# Fitting a nanobody to the strands of pantoate--beta-alanine ligase

A surface made largely of beta strands poses a mixed chemical problem: a partner must cover nonpolar side chains while accommodating the charges, amides and backbone groups between them. Here, such a site and an adjoining loop belonged to pantoate--beta-alanine ligase from unclassified Verrucomicrobiota, and the binder was a nanobody.

Target sequence: MVLHKALLAAANASEKSARDIVDLARKMIGAAPLAQIDYVELVDAETLQPVEMVRPNSLLALAVFFGKTRLIDNILLA

Starting nanobody: QVQLVESGGGLVQAGGSLRLSCAASGSTLALEAFGWYRQAPGKQRDFLAVILLDGTTYYADSVKGRFTISRDNAKNTAYLQMNSLKVEDTAVYYCAALESFRSGTNYWGQGTQVTVSS

Computed backbone of the complex, before any changes:
């Protein structure tokens, strides 16, 4: 639930830099109890390599541990 | 450490179908993503499809509706079902896998030839 809310907030943000988008998502997840971030990355959906700026086909992917359970979520930014 | 082996390529008539497999070994964890790409002689490598660990898929417009990517996480294997094949689909098909978005490291298979005859 918090993971998807963080993705939606990042997807609706006016920021264009990958750093700002990732930081927004990390900040929202960090507020959740017991969350231990594995990764938050903005990548090109075709190459799966990091991008510096939001562009068409940018994929925001994240993984978070809650105790021993690892949860993943992602969203394609248009 | 991670090794990818493609299989299922070969010769097929236009209008026919093929199913490619990409078996991953050398990792005890499920891979974050698999992707399929192809390269025809004298051309750049083209993106075809990607599938994430949760089953989310993304396709190039050129193959949407004809190709389907899938994965079996228990077998650490990805598949590409190719239907309604055309002569222009002739290429070497490559599988790639991403172990972690954190590292960004892609592993590549050796490629498998797909030849579509008219």
């Amino acid at each position: 639930m918090v993971l998807h809310k963080a993705l939606l907030a990042a997807a609706n943000a006016s920021e264009k830099s990958a750093r700002d988008i990732v930081d927004l998502a990390r900040k929202m997840i960090g507020a959740a109890p017991l969350a231990q971030i594995d990764y938050v990355e903005l990548v090109d959906a075709e190459t799966l390599q990091p991008v510096e700026m939001v562009r068409p086909n940018s994929l925001l992917a994240l993984a978070v541990f809650f105790g021993k359970t690892r949860l993943i979520d992602n969203i394609l930014l248009a | 450490q991670v090794q990818l082996v493609e299989s299922g390529g070969g010769l097929v008539q236009a209008g026919g179908s093929l199913r490619l497999s990409c078996a991953a070994s050398g990792s005890t964890l499920a891979l974050e993503a698999f992707g399929w790409y192809r390269q025809a002689p004298g051309k750049q490598r083209d993106f075809l499809a990607v599938i994430l660990l949760d089953g989310t898929t993304y396709y190039a417009d050129s193959v949407k509706g004809r190709f389907t990517i899938s994965r079996d996480n228990a077998k650490n294997t990805a598949y590409l079902q190719m239907n309604s094949l055309k002569v222009e689909d002739t290429a070497v098909y490559y599988c790639a896998a991403l172990e972690s978005f954190r590292s960004g490291t892609n592993y590549w298979g050796q490629g498998t030839q797909v030849t579509v005859s008219s």

Nothing was measured: the structures and effects on binding were a prediction model's estimates, presumably sensible ones. Numbering ran sequentially along each chain, without an antibody scheme, and every substitution was made in the nanobody, on the best design so far.

## 1. Y58T

Predicted affinity decreased with Y58T in CDR2. Tyr58 had rested against target Leu76, whereas threonine found no lasting partner, probably for lack of reach. Binder Thr56 gained a hydrogen bond to target Asn74, but binder Asn106 lost its bond to the target backbone.

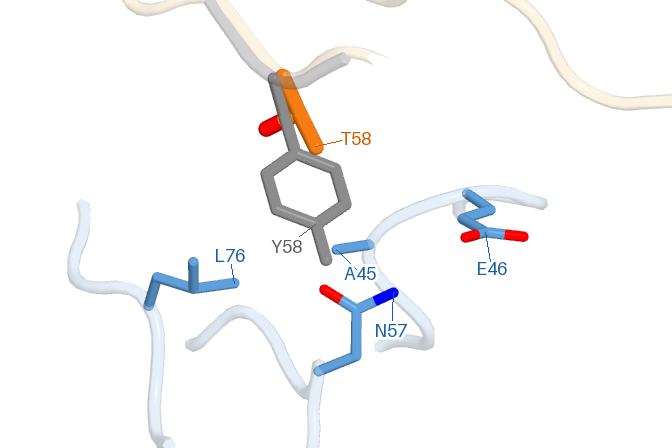
Y58T near target Ala45, Glu46, Asn57 and Leu76, with the old side chain gray, the new one orange and target residues blue. Each close-up shows one of several predicted models, with close polar atoms joined by dashes; the text follows the consensus of the predictions, so the two can differ.

## 2. A33W

A33W in CDR1 was predicted to destabilize the complex greatly. Ala33 had only grazed target Leu48, and the variant could not be placed reliably. There may have been too little room for an indole ring.

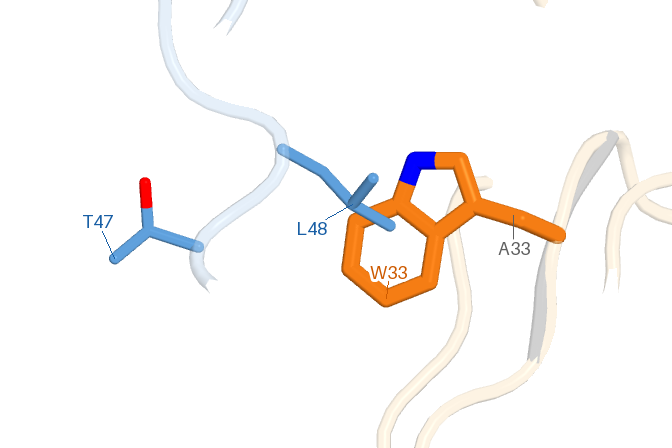
A33W, overlaid on the earlier design's pose, beside target Thr47 and Leu48.

## 3. V50A

With V50A in CDR2, predicted affinity fell sharply. Valine had lain against target Leu48, while alanine merely brushed target Ala45. Removing two methyl groups plausibly left a gap in the nonpolar packing.

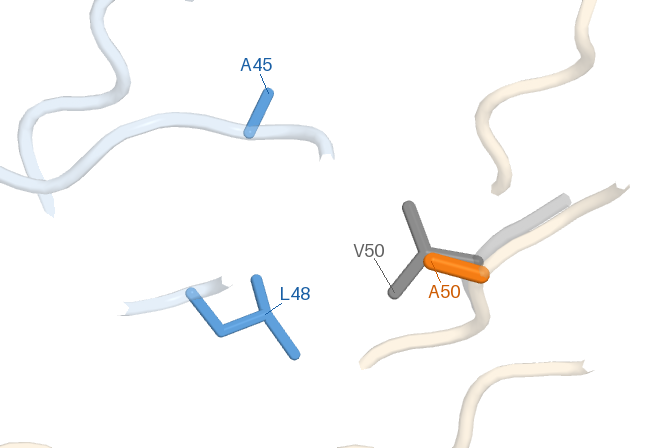
V50A with target Ala45 and Leu48.

## 4. L52W

L52W in CDR2 brought a large decrease in predicted affinity. Leucine had contacted target Leu59 and Asn74; tryptophan kept Leu59 but exchanged Asn74 for Val43 and Leu48. Binder Ala33 also replaced Val50 against target Leu48, suggesting that the bulky ring disturbed its neighbors' fit.

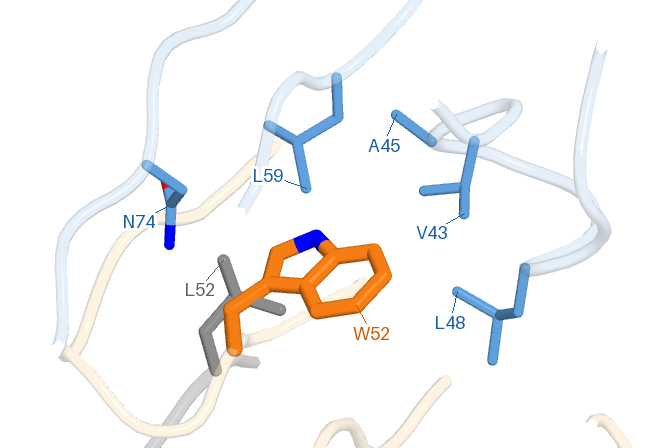
L52W among target Val43, Leu48, Leu59 and Asn74.

## 5. D54N/T56N

The CDR2 pair D54N/T56N was predicted to stabilize the complex and was carried forward. Asp54 had sat near another negative charge, target Asp73. Neutral Asn54 kept the contacts with target Ile72 and Asn74 and added a hydrogen bond to the Ile72 backbone. Binder Asn56 packed against and hydrogen-bonded to target Asn74, which threonine had scarcely reached. Relief of repulsion, the new bonds or both could have accounted for the gain.

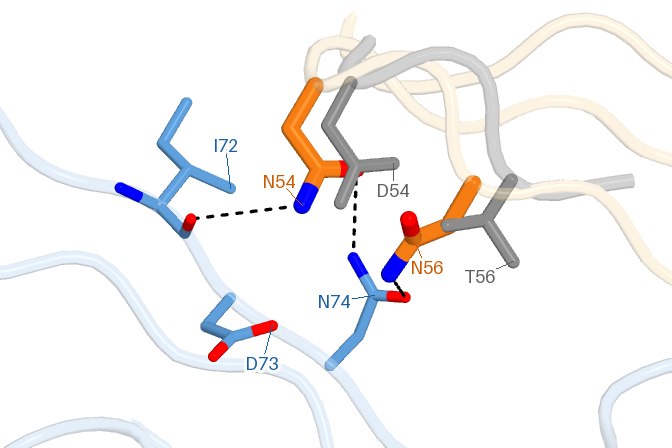
D54N/T56N facing target Ile72, Asp73 and Asn74.

## 6. V50I/Y58D

Predicted affinity dropped steeply with V50I/Y58D. Isoleucine made only glancing contacts where valine had packed against target Leu48. Asp58 still met target Leu76 but lacked tyrosine's contact with Leu59 and hydrogen bond to Asn74. Binder Leu53 and Leu98 also lost their packing, and framework contacts shifted, so the damage appeared widespread and could not be assigned to either substitution.

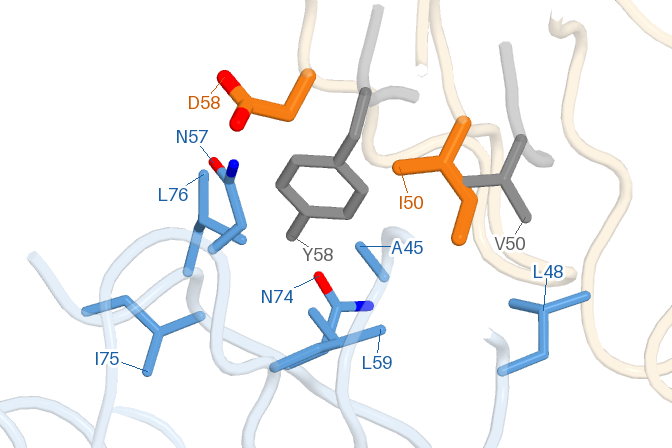
V50I/Y58D with target Leu48, Leu59, Asn74 and Leu76.

## 7. E32D

E32D in CDR1 left predicted affinity essentially unchanged and was not kept. The shorter acid preserved the salt bridge to target Arg70 but gave up its hydrogen bond and packing with target Tyr39. A new contact between binder Phe101 and target Leu48 may have compensated.

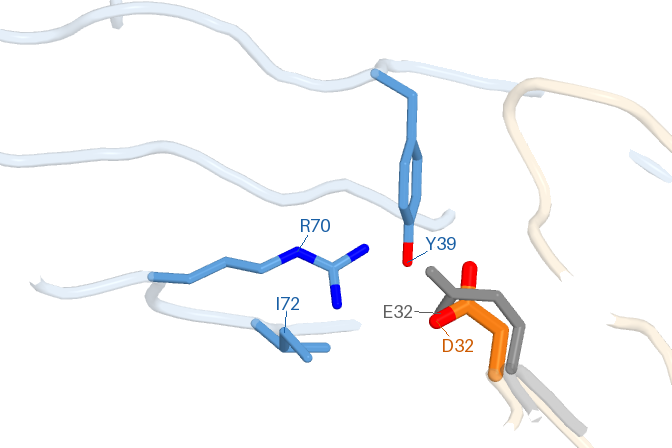
E32D beside target Tyr39, Arg70 and Ile72.

## 8. Y58R

Y58R was predicted to destabilize the complex severely. Arginine hydrogen-bonded to target Asn57 but abandoned Leu59, Asn74 and Leu76, all of tyrosine's partners. A flexible, charged chain seemed a poor replacement for a ring lying over two leucines, even with added packing from CDR3.

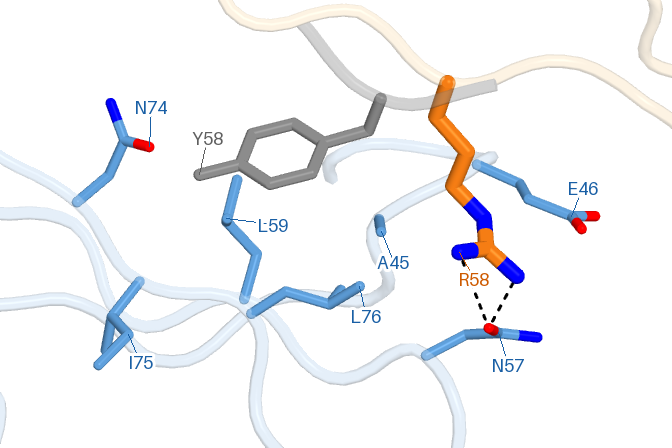
Y58R near target Asn57, Leu59, Asn74 and Leu76.

## 9. E32H/R102K

A large loss of predicted affinity followed E32H/R102K, in CDR1 and CDR3. Glu32 had engaged target Tyr39 and Arg70, and Arg102 had bonded to the backbone of target Asp38. No dependable arrangement emerged for the variant. Losing the negative charge opposite Arg70 was a plausible cause, although the lysine's share was unknown.

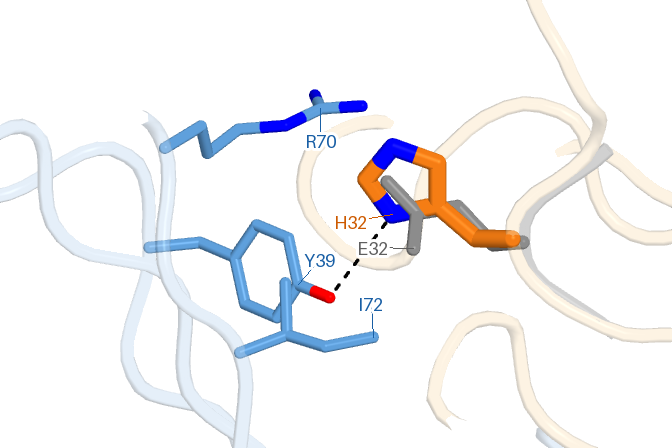
E32H with target Tyr39, Arg70 and Ile72.

## 10. L52F

L52F increased predicted affinity and joined D54N/T56N in the best design so far. Phenylalanine retained target Leu59 and Asn74 and also reached Leu48, although binder Asn54 lost its hydrogen bond to Asn74. The single ring apparently filled the space better than leucine without leaving Asn74, as tryptophan had done.

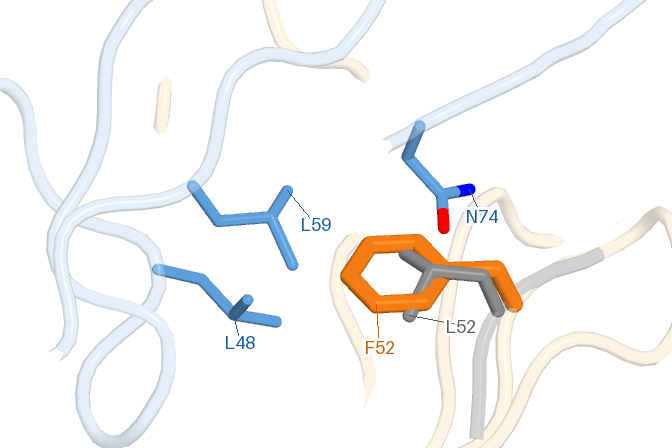
L52F against target Leu48, Leu59 and Asn74.

## 11. N106W

With N106W in CDR3, predicted affinity decreased. Tryptophan preserved the hydrogen bond to the backbone of target Thr47 and added packing against Thr47 and Leu48, while binder Val50 lost its hold on Leu48. These contacts did not clearly explain the decline.

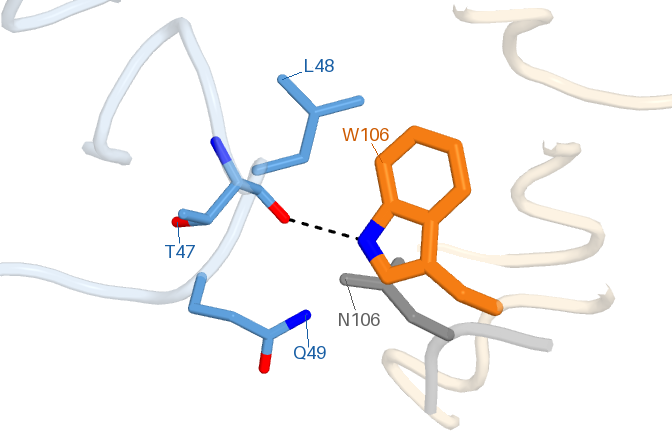
N106W beside target Thr47, Leu48 and Gln49.

## 12. N54Q/Y58Q

N54Q/Y58Q was predicted to destabilize the complex. Gln54 hydrogen-bonded to target Asn74 in place of the Ile72 backbone, and Gln58 kept only target Leu76, losing Leu59 and the bonds to Asn74. Binder Phe52 and Asn56 also stopped packing against Asn74. Together, the glutamines seemed to loosen the fit of CDR2.

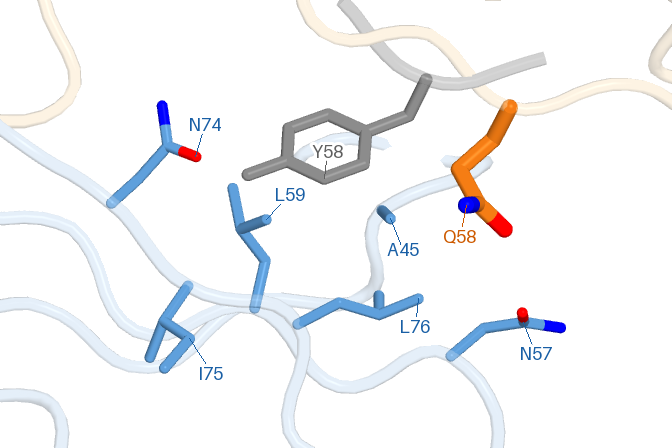
Y58Q with target Leu59, Asn74 and Leu76.

## 13. E32G/F101Y

Predicted affinity decreased greatly with E32G/F101Y, and the variant's position on the target was uncertain. Glycine removed the acid that had paired with target Arg70. In CDR3, tyrosine added a hydroxyl to a ring that had nestled among target Tyr39, Glu41, Val43 and Ala61, where a polar group might be costly to bury. Either change could have been responsible.

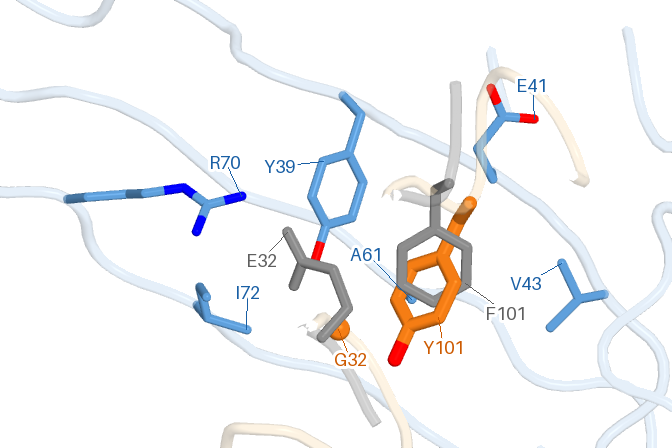
E32G/F101Y near target Tyr39, Glu41, Val43, Ala61 and Arg70.

## 14. Y58D

On its own, Y58D was predicted to destabilize the complex strongly, leaving no trustworthy binding geometry. Tyrosine had covered target Leu59 and Leu76 and bonded to Asn74; a short carboxylate was presumably ill suited to that largely nonpolar patch. This substitution might therefore have sufficed for the loss in variant 6.

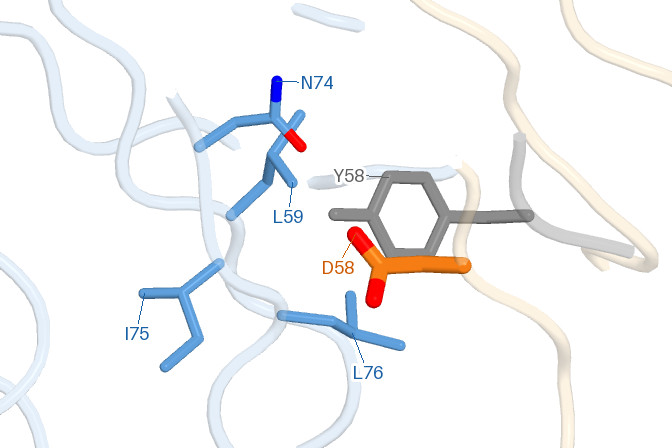
Y58D beside target Leu59, Asn74, Ile75 and Leu76.

## 15. Y58V

Y58V lowered predicted affinity. Valine touched target Ala45 and Leu76 but neither reached Leu59 nor bonded to Asn74, and binder Asn54 lost its bond to the target backbone. Nonpolar character alone apparently could not replace tyrosine's length and hydroxyl.

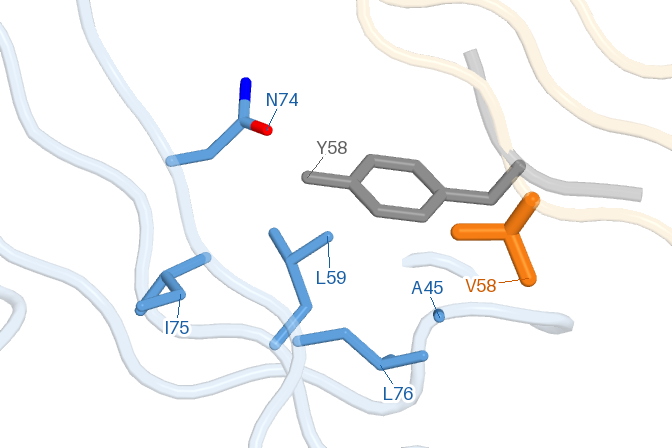
Y58V with target Ala45, Leu59, Asn74 and Leu76.

## 16. E32D

E32D, now made with Phe52 present, increased predicted affinity and was retained. This time aspartate held both the salt bridge to target Arg70 and the hydrogen bond to Tyr39. Binder Asn54 gained a bond to target Asp73, and binder Phe101 met target Leu48 as binder Val50 and Phe52 left it; binder Gly104 lost its backbone bond to target Gln49. The contrast with variant 7 suggested that residue 52 influenced how well the shorter acid could be seated.

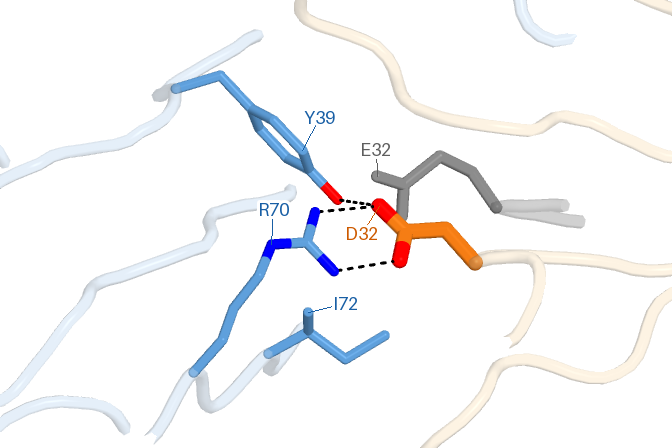
E32D facing target Tyr39, Arg70 and Ile72.

## 17. F34L

F34L in CDR1 made no appreciable difference to predicted affinity and was set aside. Neither side chain made persistent contact with the target, consistent with a position outside the interface.

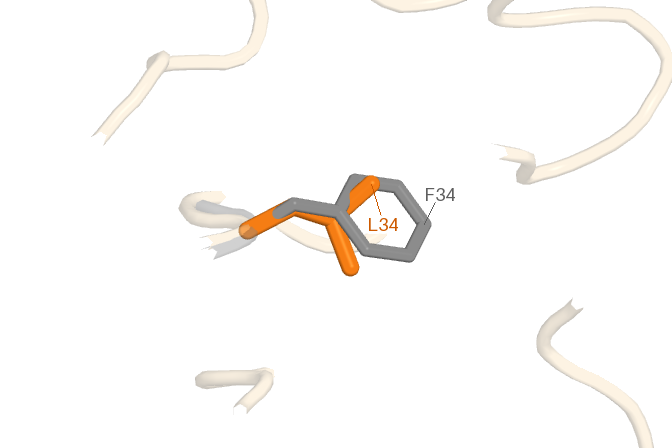
F34L, with no target residue near enough to be drawn.

## 18. F52Y/R102Y

F52Y/R102Y caused a steep fall in predicted affinity, and the complex could not be modelled with confidence. Phe52 had lain against target Leu59, Ile72 and Asn74, while Arg102 had formed a salt bridge and a backbone hydrogen bond with target Asp38. A poorly accommodated hydroxyl at 52 or a rigid ring at 102 might have disrupted the fit.

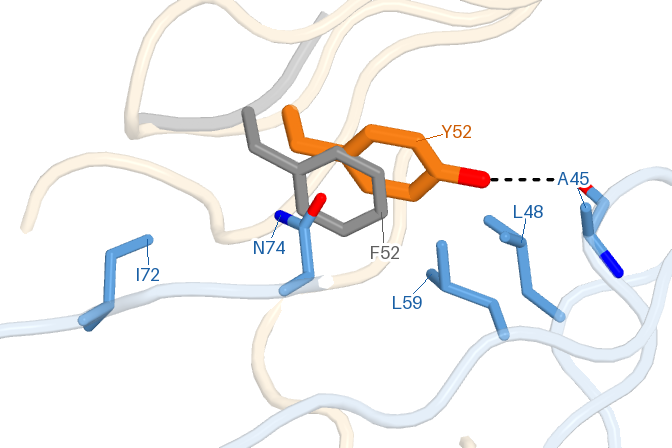
F52Y among target Leu48, Leu59, Ile72 and Asn74.

## 19. R102N

Predicted affinity held roughly steady with R102N, which was not adopted. Asparagine gave up the salt bridge but hydrogen-bonded to both the backbone and side chain of target Asp38, and leaned on target Tyr39. A positive charge thus seemed dispensable when other contacts took its place.

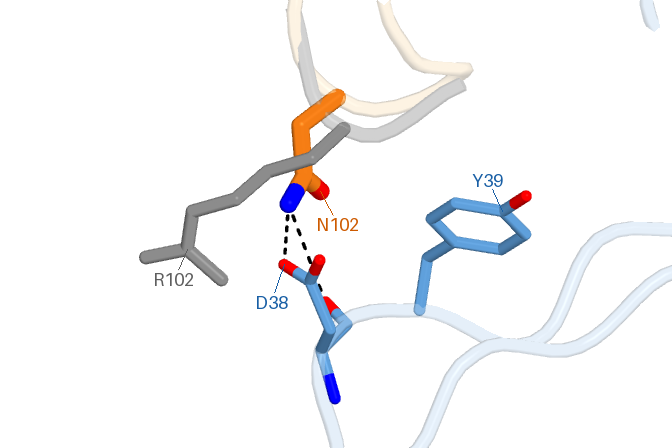
R102N beside target Asp38 and Tyr39.

## The resulting design

Variant 16 was the best overall, carrying E32D/L52F/D54N/T56N. Its interface was modelled with confidence, and its predicted affinity was far above that of the starting nanobody.

Final sequence: QVQLVESGGGLVQAGGSLRLSCAASGSTLALDAFGWYRQAPGKQRDFLAVIFLNGNTYYADSVKGRFTISRDNAKNTAYLQMNSLKVEDTAVYYCAALESFRSGTNYWGQGTQVTVSS

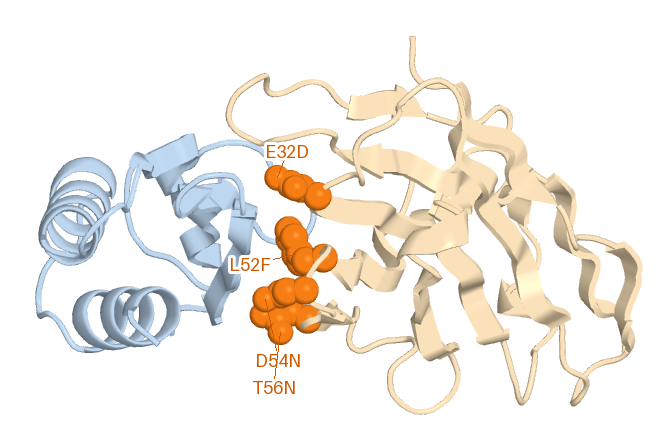
The whole final complex, with the target pale blue, the binder pale orange and side chains that differ from the start as orange spheres.

## What the target asked of a binder

The predictions favored a CDR2 that combined aromatic packing with neutral hydrogen bonding. Binder Phe52 covered target Leu59, Ile72 and Asn74, while the binder's Asn54 and Asn56, introduced as a pair, bonded along the target strand from Ile72 to Asn74. Binder Tyr58 spanned target Leu59 and Leu76 and bonded to Asn74, and every variant that replaced it lost predicted affinity.

Elsewhere, the predictions favored an acid at binder position 32 opposite target Arg70 and Tyr39, preferably aspartate once Phe52 was present. Binder Phe101 covered the patch around target Val43 and Ala61, though it was never varied alone, and either arginine or asparagine at 102 suited target Asp38.

The substitutions to avoid, by prediction, were tryptophan at binder positions 33, 52 and 106, alanine at 50, and a charged residue at 58. Added bulk was favored only in moderation, as with the single phenyl ring at 52.